# A minibinder against bacterial ribonuclease P protein

The target is the protein component of bacterial ribonuclease P.

Target sequence: MAATGQRQAGRRGQRRRLSHSADFDRAFREGRSFATRHLVLHVFLRSEADAPADDPLAPRLGVSVGRRVGGAVERNRVKRLLREAFWMVAPSLPPTHDFVLVARSEAAELARAGGEQAFEQALRELVVEAGLSG

Starting binder: QLPAVAVLDDDGYLVFIYLGDLEEGSKDFPDYVEVETYYYRLENGTLRLVDTDRDIMPRSEAYELFEEFLNQ

The two are predicted to dock like this:
């Protein structure tokens, strides 16, 4: 039996997302924000009333990719890559928080150059800056 | 006749987007709609569904997204 050092992606059945614009607005206005050249991470500690019923501690993710990033197909791809990167990092994130990742215009170059792995690295840097690793 | 569009992205995914029923996406926010996205890859001559996603967005944003996909 191997207790392995495998990278632990968040399980797909546990990927929670922000489902209403009000959740995004709250994270933007009341959360803390941390930025790199490519991404902004908003972090909001949510109340018990907002907790997912089946996993009240689970993080939730919203992704925002504005028109400055590119055309719709490129924006869709960037959004998918950010979700994949987030859920690879998610096991190390604190419980009971909502997260919003905002792609800055420079995110398009990062996506083309390094794909999901590049976003994963950028997100890990933000997590360290935010003091969330641990 | 369902509103749907498909495009091949730079990673080789065949991406289908589908506009959901307005009534399902508009209970608390009447101008919002669901957009479902399906990602397929061609493996051994068969399209394999490899991921899905669902977004809630303003109706005007969803229609713009469809138009941009159609014009790709």
């Amino acid at each position: 039996m191997a207790a392995t050092g495998q990278r632990q992606a968040g399980r797909r059945g546990q990927r929670r997302r922000l489902s209403h614009s009000a959740d995004f607005d709250r994270a933007f206005r009341e959360g803390r924000s941390f930025a790199t050249r490519h991404l902004v991470l908003h972090v909001f500690l949510r109340s018990e009333a907002d907790a997912p019923a089946d996993d009240p501690l689970a993080p939730r993710l919203g992704v925002s990719v504005g028109r400055r990033v590119g055309g719709a197909v490129e924006r869709n791809r960037v959004k998918r890559l950010l979700r994949e990167a987030f859920w690879m990092v998610a096991p190390s994130l604190p419980p009971t928080h909502d997260f919003v990742l905002v792609a800055r215009s420079e995110a398009a170059e990062l996506a083309r150059a390094g794909g999901e792995q590049a976003f994963e690295q950028a997100l890990r840097e933000l997590v360290v800056e935010a003091g969330l690793s641990g | 006749q369902l509103p749907a569009v498909a495009v091949l992205d730079d990673d080789g995914y065949l991406v289908f987007i589908y506009l959901g029923d307005l009534e399902e996406g508009s209970k608390d926010f009447p101008d919002y709609v669901e957009v479902e996205t399906y990602y397929y890859r061609l493996e051994n001559g068969t399209l394999r569904l490899v991921d899905t996603d669902r977004d809630i967005m303003p109706r005007s944003e969803a229609y713009e997204l469809f138009e941009e996909f159609l014009n790709q």

Nothing here is measured in a laboratory: the structures are predicted, and each effect is judged by the computed score of the interface.

## The binder's helix and third strand

The first mutant swaps F to A at position 69, in the binder's helix, and is expected to be a weaker binder. F69 rests against the target's A72, V73 and N76. With alanine there is no reliable pose, probably because a methyl group cannot cover the same surface.

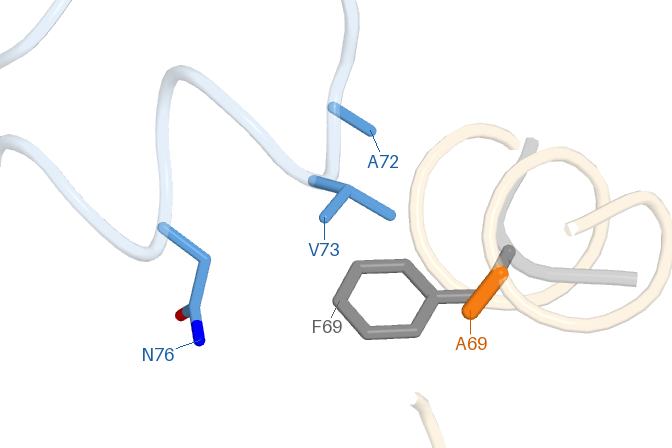
F to A at position 69 near target A72, V73 and N76, with the old side chain gray, the new one orange and target residues blue. Only one of the repeated predictions is pictured each time, with dashes for its possible hydrogen bonds; the text goes by what most predictions agree on, which may be fewer bonds.

Swapping T to N at position 37, in the third strand, is expected to hurt. The threonine only grazes the target's N76, and the mutant cannot be placed with confidence. So faint a contact does not explain the loss.

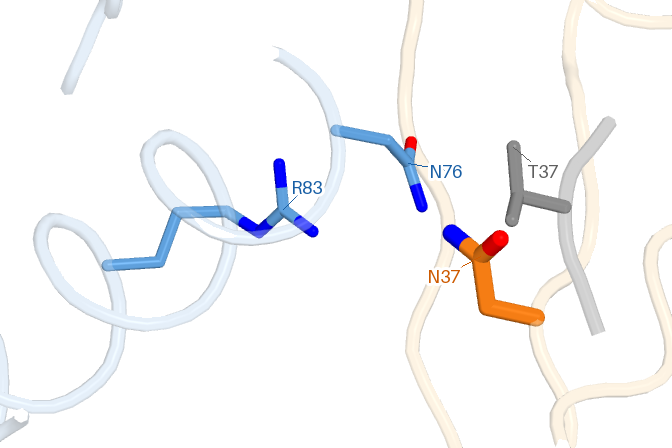
T to N at position 37, with target N76 and R83.

Back in the helix, L to E at position 65 gives a predicted loss. Leucine lies against the target's A72, whereas the glutamate mutant has no dependable pose. A charged group may be a poor neighbor for that small nonpolar residue.

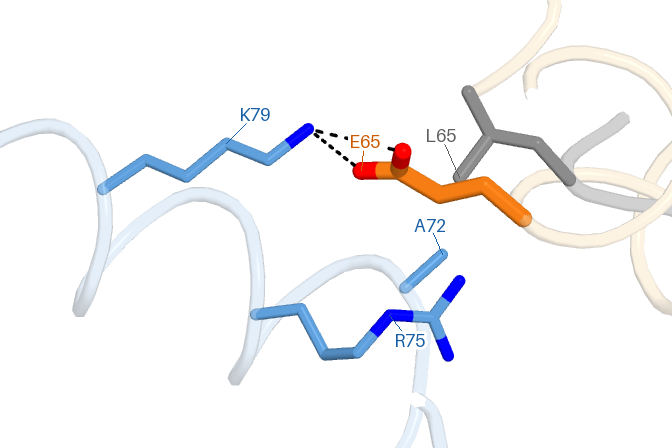
L to E at position 65, with target A72, R75 and K79.

F to Y at position 69 is expected to enhance affinity greatly, and this mutant becomes the incumbent. The ring still covers the target's A72 and V73 but leaves N76, while the binder shifts and its L65 comes away from A72. Tyrosine plausibly succeeds by preserving aromatic packing while adding a polar tip, though no new hydrogen bond appears in this model.

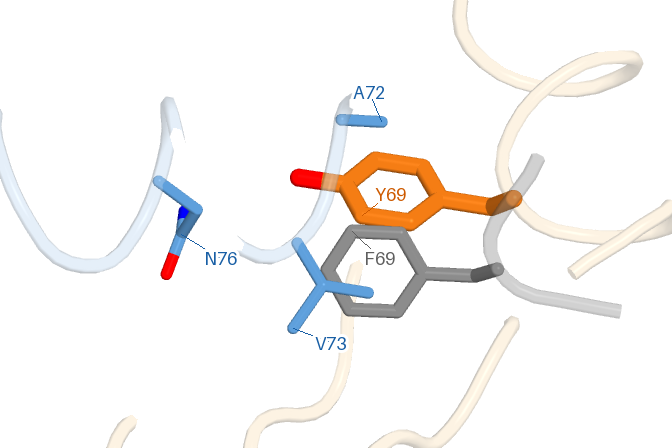
F to Y at position 69, with target A72, V73 and N76.

## The helix and fourth strand

The next mutant combines D to E at position 53 with E to D at position 68, for a large predicted loss. In the incumbent, D53 of the fourth strand forms salt bridges with the target's R17, K79 and R83. E68 of the helix bridges to target R67 and R75 and hydrogen bonds to the backbone of A72. No trustworthy pose remains. Both charges are conserved, so side-chain length seems to matter at one site or both.

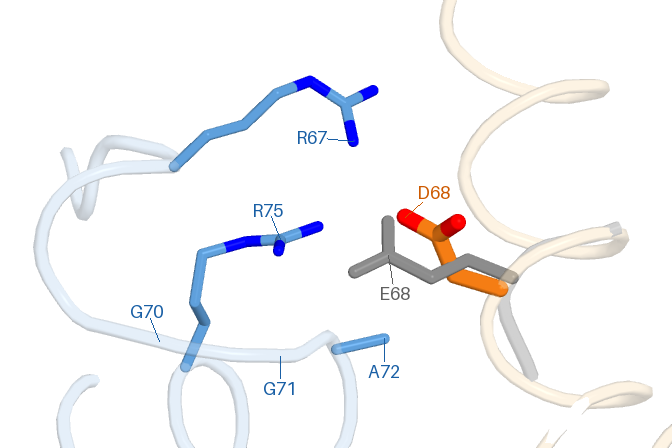
E to D at position 68, laid onto the earlier design's pose, with target R67, G71, A72 and R75.

With Y to D at position 69, the design is expected to be a much weaker binder. The ring that covers target A72 and V73 is gone, and the model finds no convincing placement. Even on this arginine-rich target, a carboxylate seems a poor substitute for packing on a nonpolar patch.

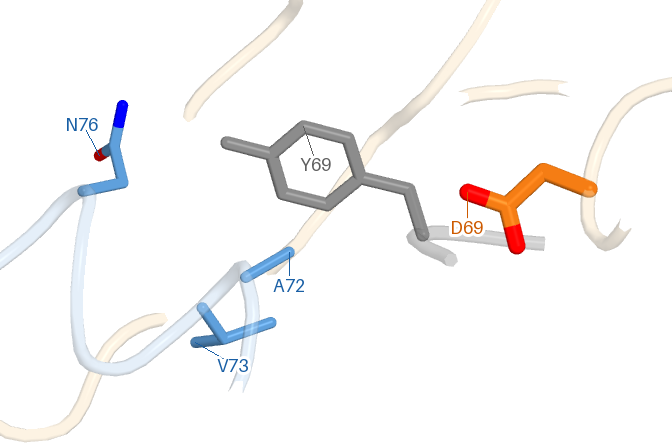
Y to D at position 69, laid onto the earlier design's pose, with target A72, V73 and N76.

Pairing D to W at position 55 with E to D at position 68 is expected to hurt badly. Tryptophan leans on the target's K79 but cannot replace the salt bridge to it. The shorter D68 holds target R75 and loses R67 and A72. The pose shifts, bringing binder F29 and Y32 against target S21, while binder Y39 loses its hydrogen bond to target N76. Lost charge pairing is a likely cause, but neither swap is tested alone.

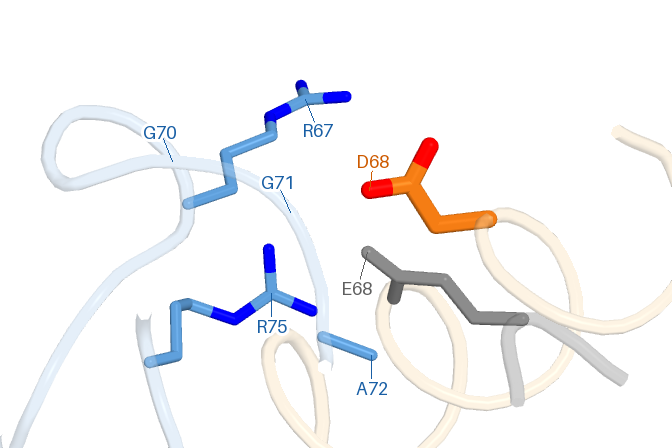
E to D at position 68, with target R67, G71, A72 and R75.

A mutant with R to Y at position 54 is inferior by the score. This fourth-strand residue gives up a backbone hydrogen bond with the target's S19 and settles against target R17 instead. The new packing apparently does not repay the lost bond.

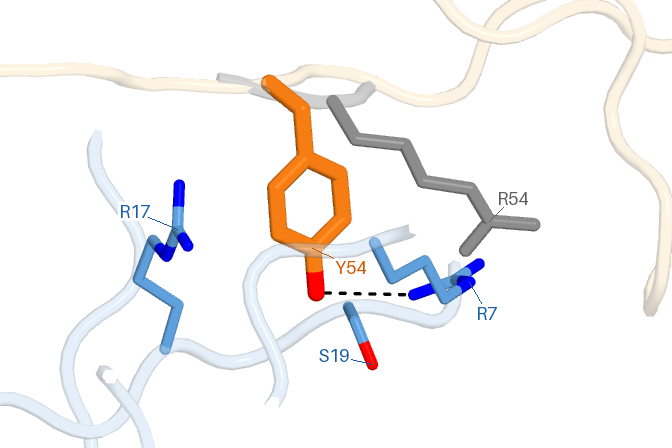
R to Y at position 54, with target R7, R17 and S19.

Together, D to E at position 53 and R to L at position 54 are expected to reduce affinity sharply. E53 retains salt bridges to the target's K79 and R83 but loses R17. L54 only brushes that arginine and lacks the backbone bond to target S19. Both swaps appear to loosen the strand's hold on this part of the target, and their shares cannot be separated.

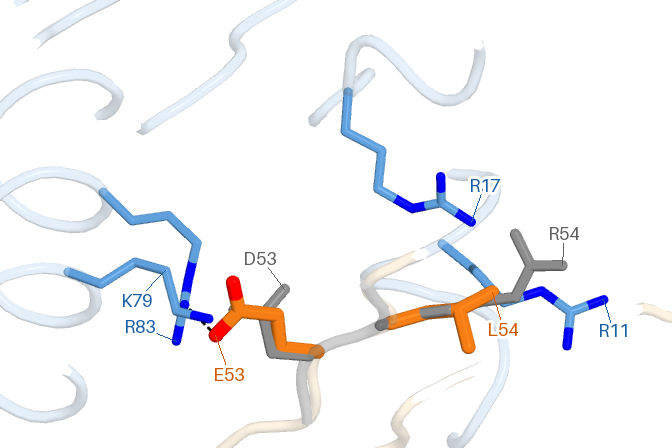
D to E at position 53 and R to L at position 54, with the old binder laid onto the new pose, near target R17, K79 and R83.

## The sheet and loop facing target R80

Swapping P to V at position 3 and Y to N at position 39 yields a predicted gain, and both swaps pass into the new incumbent. Position 3, in the first strand, has no lasting target contact in either form. In the third strand, Y39 hydrogen bonds to the target's N76 and lies against R80, whereas the compact amide of N39 hydrogen bonds to both.

Elsewhere, binder D51 meets target R80 and binder Y69 gains a hydrogen bond to the backbone of target A72. Binder V7 and D53 lose their contacts with target V73 and R17, respectively. The contacts suggest asparagine as the cause of the gain, but valine may contribute.

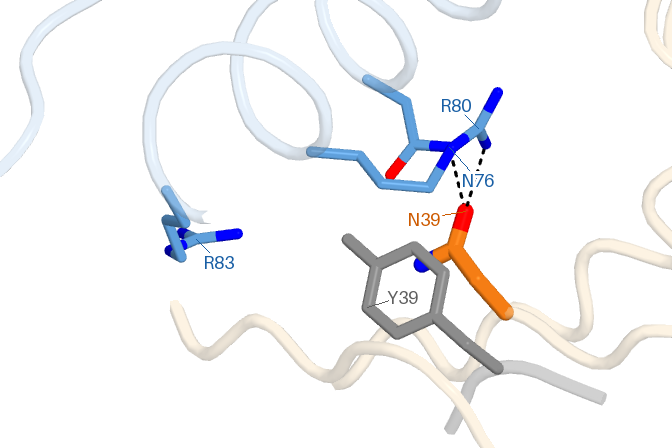
Y to N at position 39, with target N76, R80 and R83.

Y to R at position 13, combined with E to G at position 61, is far inferior by the score. Y13, in the second strand, packs against the target's R80, while E61 only skims target R67. The mutant has no reliable pose. Arginine could repel R80 and glycine could destabilize the binder's helix, so either may be responsible.

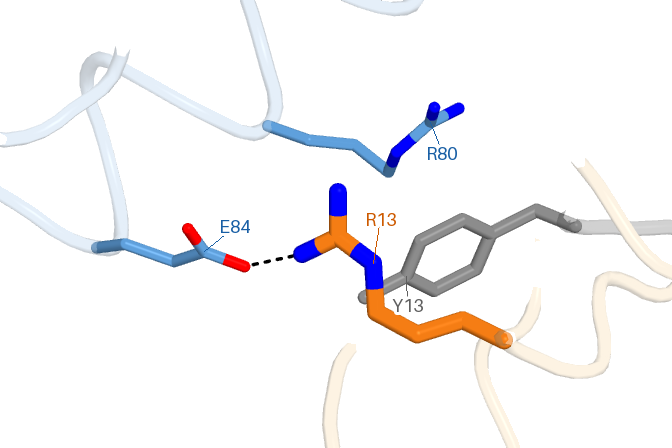
Y to R at position 13, with target R80 and E84.

E to T at position 36 leaves predicted affinity essentially unchanged, and the incumbent stays. Neither side chain at this third-strand site makes steady contact with the target, which fits the neutral result.

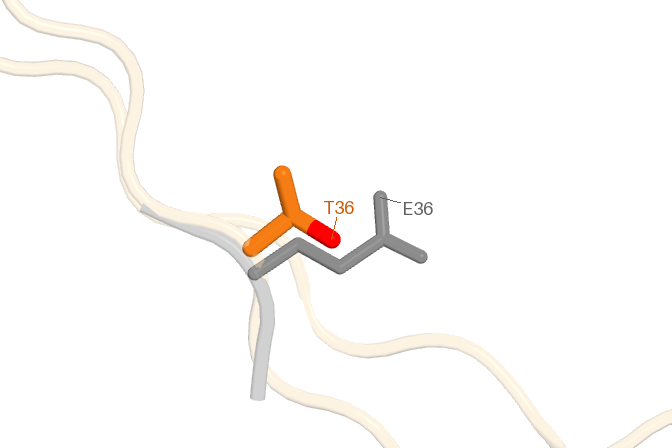
E to T at position 36, with no target residue close enough to be drawn.

For N to E at position 39, the prediction is a large loss. Glutamate keeps the hydrogen bond to the target's N76 and meets R80 through a salt bridge. However, binder D51 and D53 stop packing against target R80 and R83, even as D53 regains its bridge to target R17. The longer, charged side chain may disturb its acidic neighbors enough to outweigh the added attraction.

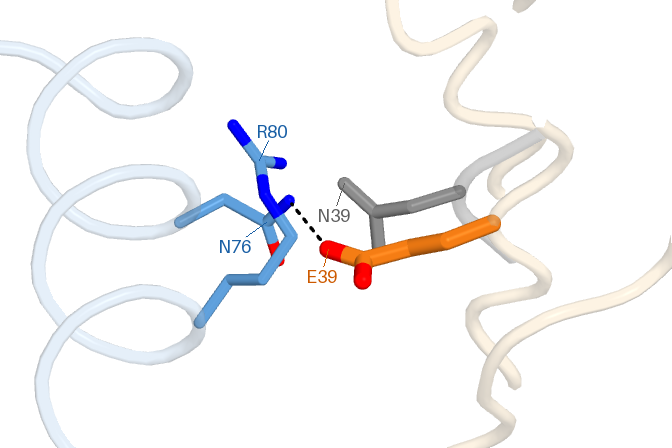
N to E at position 39, with target N76 and R80.

A mutant carrying D to V at position 11 and N to Q at position 39 is expected to bind much more weakly. D11, in a binder loop, forms salt bridges with the target's R77 and R80, which valine cannot do. Glutamine keeps the amide that bonds to target N76 and R80 but sets it one carbon farther out. No confident placement emerges, and either change could account for that.

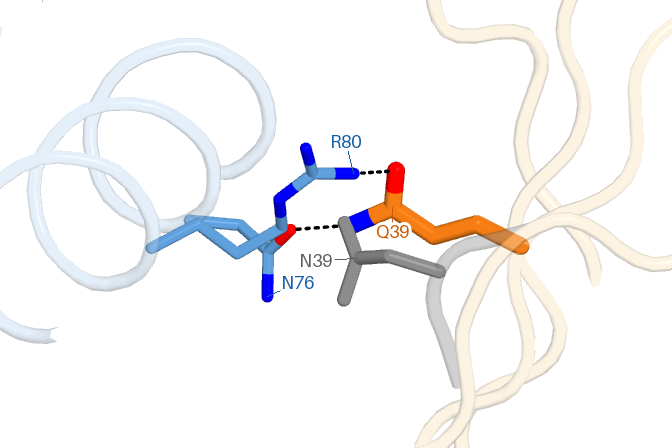
N to Q at position 39, with target N76 and R80.

The swap of T to Y at position 52 is neutral by the score and is not kept. This fourth-strand residue makes backbone hydrogen bonds with the target's R17 and R83, and the tyrosine mutant retains the one with R17. Contact through the main chain may explain the tolerance for a larger side chain.

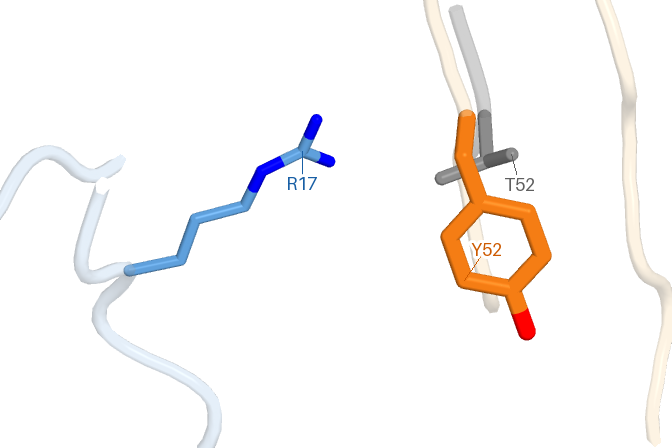
T to Y at position 52, with target R17.

N to L at position 39 is expected to reduce affinity severely. Leucine is close to asparagine in size, but its side chain cannot hydrogen bond to the target's N76 or R80, and the pose becomes uncertain. Taken with the other variants here, this suggests that the site prefers a group both short and polar.

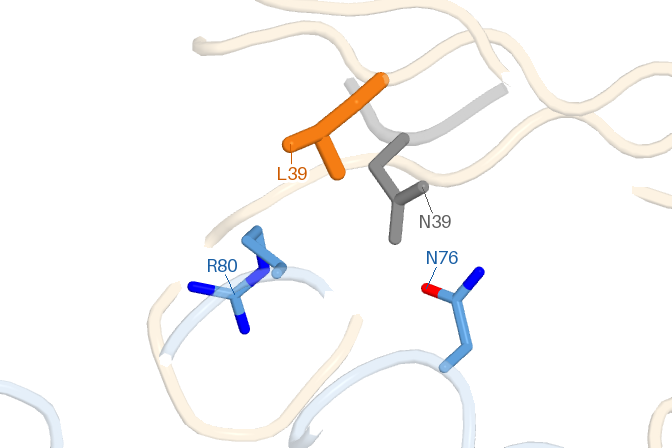
N to L at position 39, with target N76 and R80.

## The binder's loop and helix near target V73

Combining D to G at position 11 with E to Q at position 68 brings a steep predicted loss. The two acids pair with the target's R77 and R80, and with its R67 and R75, respectively. Without them, the model cannot settle on a pose. Removing negative charge from both sites is the likely reason, although the cost of each swap is unknown.

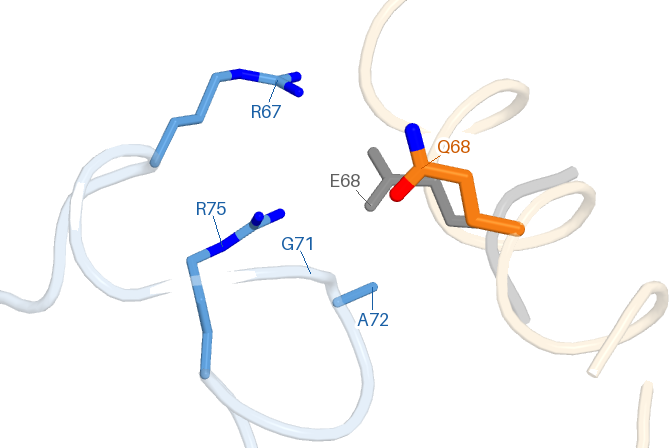
E to Q at position 68, laid onto the earlier design's pose, with target R67, G71, A72 and R75.

D to P at position 10 is expected to help, and the mutant takes over as the incumbent. The aspartate has no steady partner on the target, and proline makes only glancing contact with target V73. That hardly explains the gain. Proline may instead stiffen the loop between binder D9 and D11, both of which engage target R80.

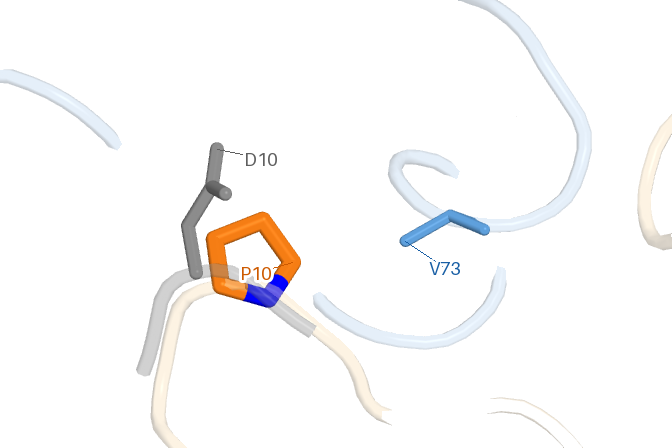
D to P at position 10, with target V73.

With Y to K at position 69, the mutant is far inferior by the score. Tyrosine packs against the target's A72 and V73 and hydrogen bonds to the backbone of A72, whereas lysine makes no stable contact. The pose shifts, and binder E68 loses its bonds to target R67 and A72. New packing by binder V7, P10 and T37 evidently does not compensate. As with alanine and aspartate, the missing ring is the probable cause.

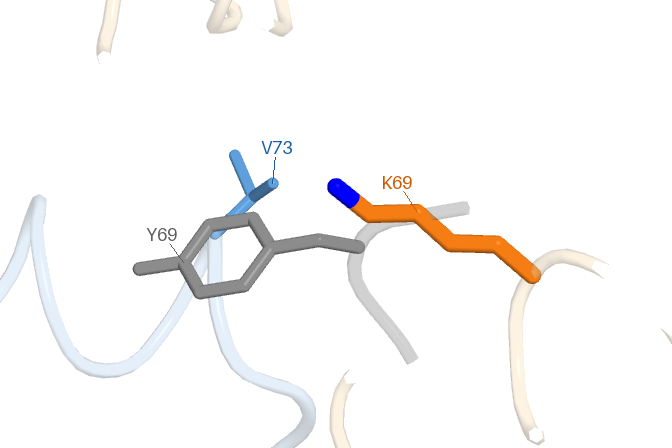
Y to K at position 69, with the old binder laid onto the new pose, near target V73.

## What the target wants from a binder

The best design carries P to V at position 3, D to P at position 10, Y to N at position 39 and F to Y at position 69. It has a confidently modelled interface and is expected to be a much stronger binder than the starting design.

Final binder: QLVAVAVLDPDGYLVFIYLGDLEEGSKDFPDYVEVETYNYRLENGTLRLVDTDRDIMPRSEAYELFEEYLNQ

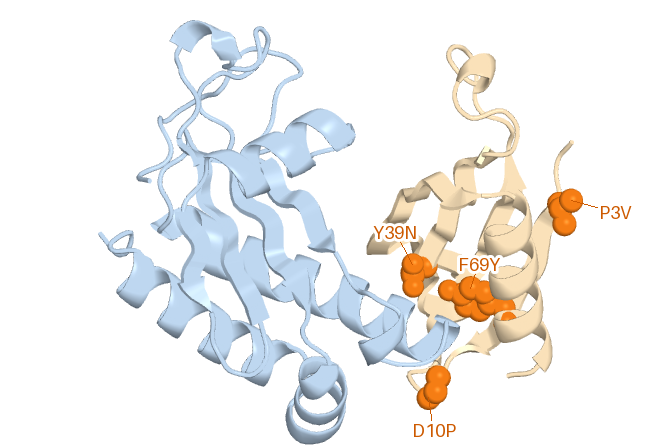
The whole final complex, with the target pale blue, the binder pale orange and the side chains that differ from the start as orange spheres.

The predictions favor acidic side chains spread across the target's basic surface. Binder D9 and D11 pair with target R80, and D11 also reaches R77. Binder D51 pairs with target R17 and R83, D53 with K79 and R83, E61 with R67, and E68 with R67 and R75. Every mutant altering position 11, 53 or 68 scores much worse, even when charge is conserved, although each also carries a second swap.

The target's nonpolar A72 and V73 are best served by an aromatic ring at binder position 69, preferably tyrosine, with L65 alongside. Target N76 and R80 favor a short, neutral hydrogen-bonding residue, asparagine, at binder position 39, with binder Y13 also lying against R80. Proline is favored at binder position 10, while positions 36 and 52 tolerate the swaps tried.

The predictions argue against small or charged residues at position 69, glutamate at 65, glutamate or leucine at 39, asparagine at 37 and tyrosine at 54. Even on so positive a target, an added acid can lower predicted affinity when it displaces good packing or a well-placed polar group.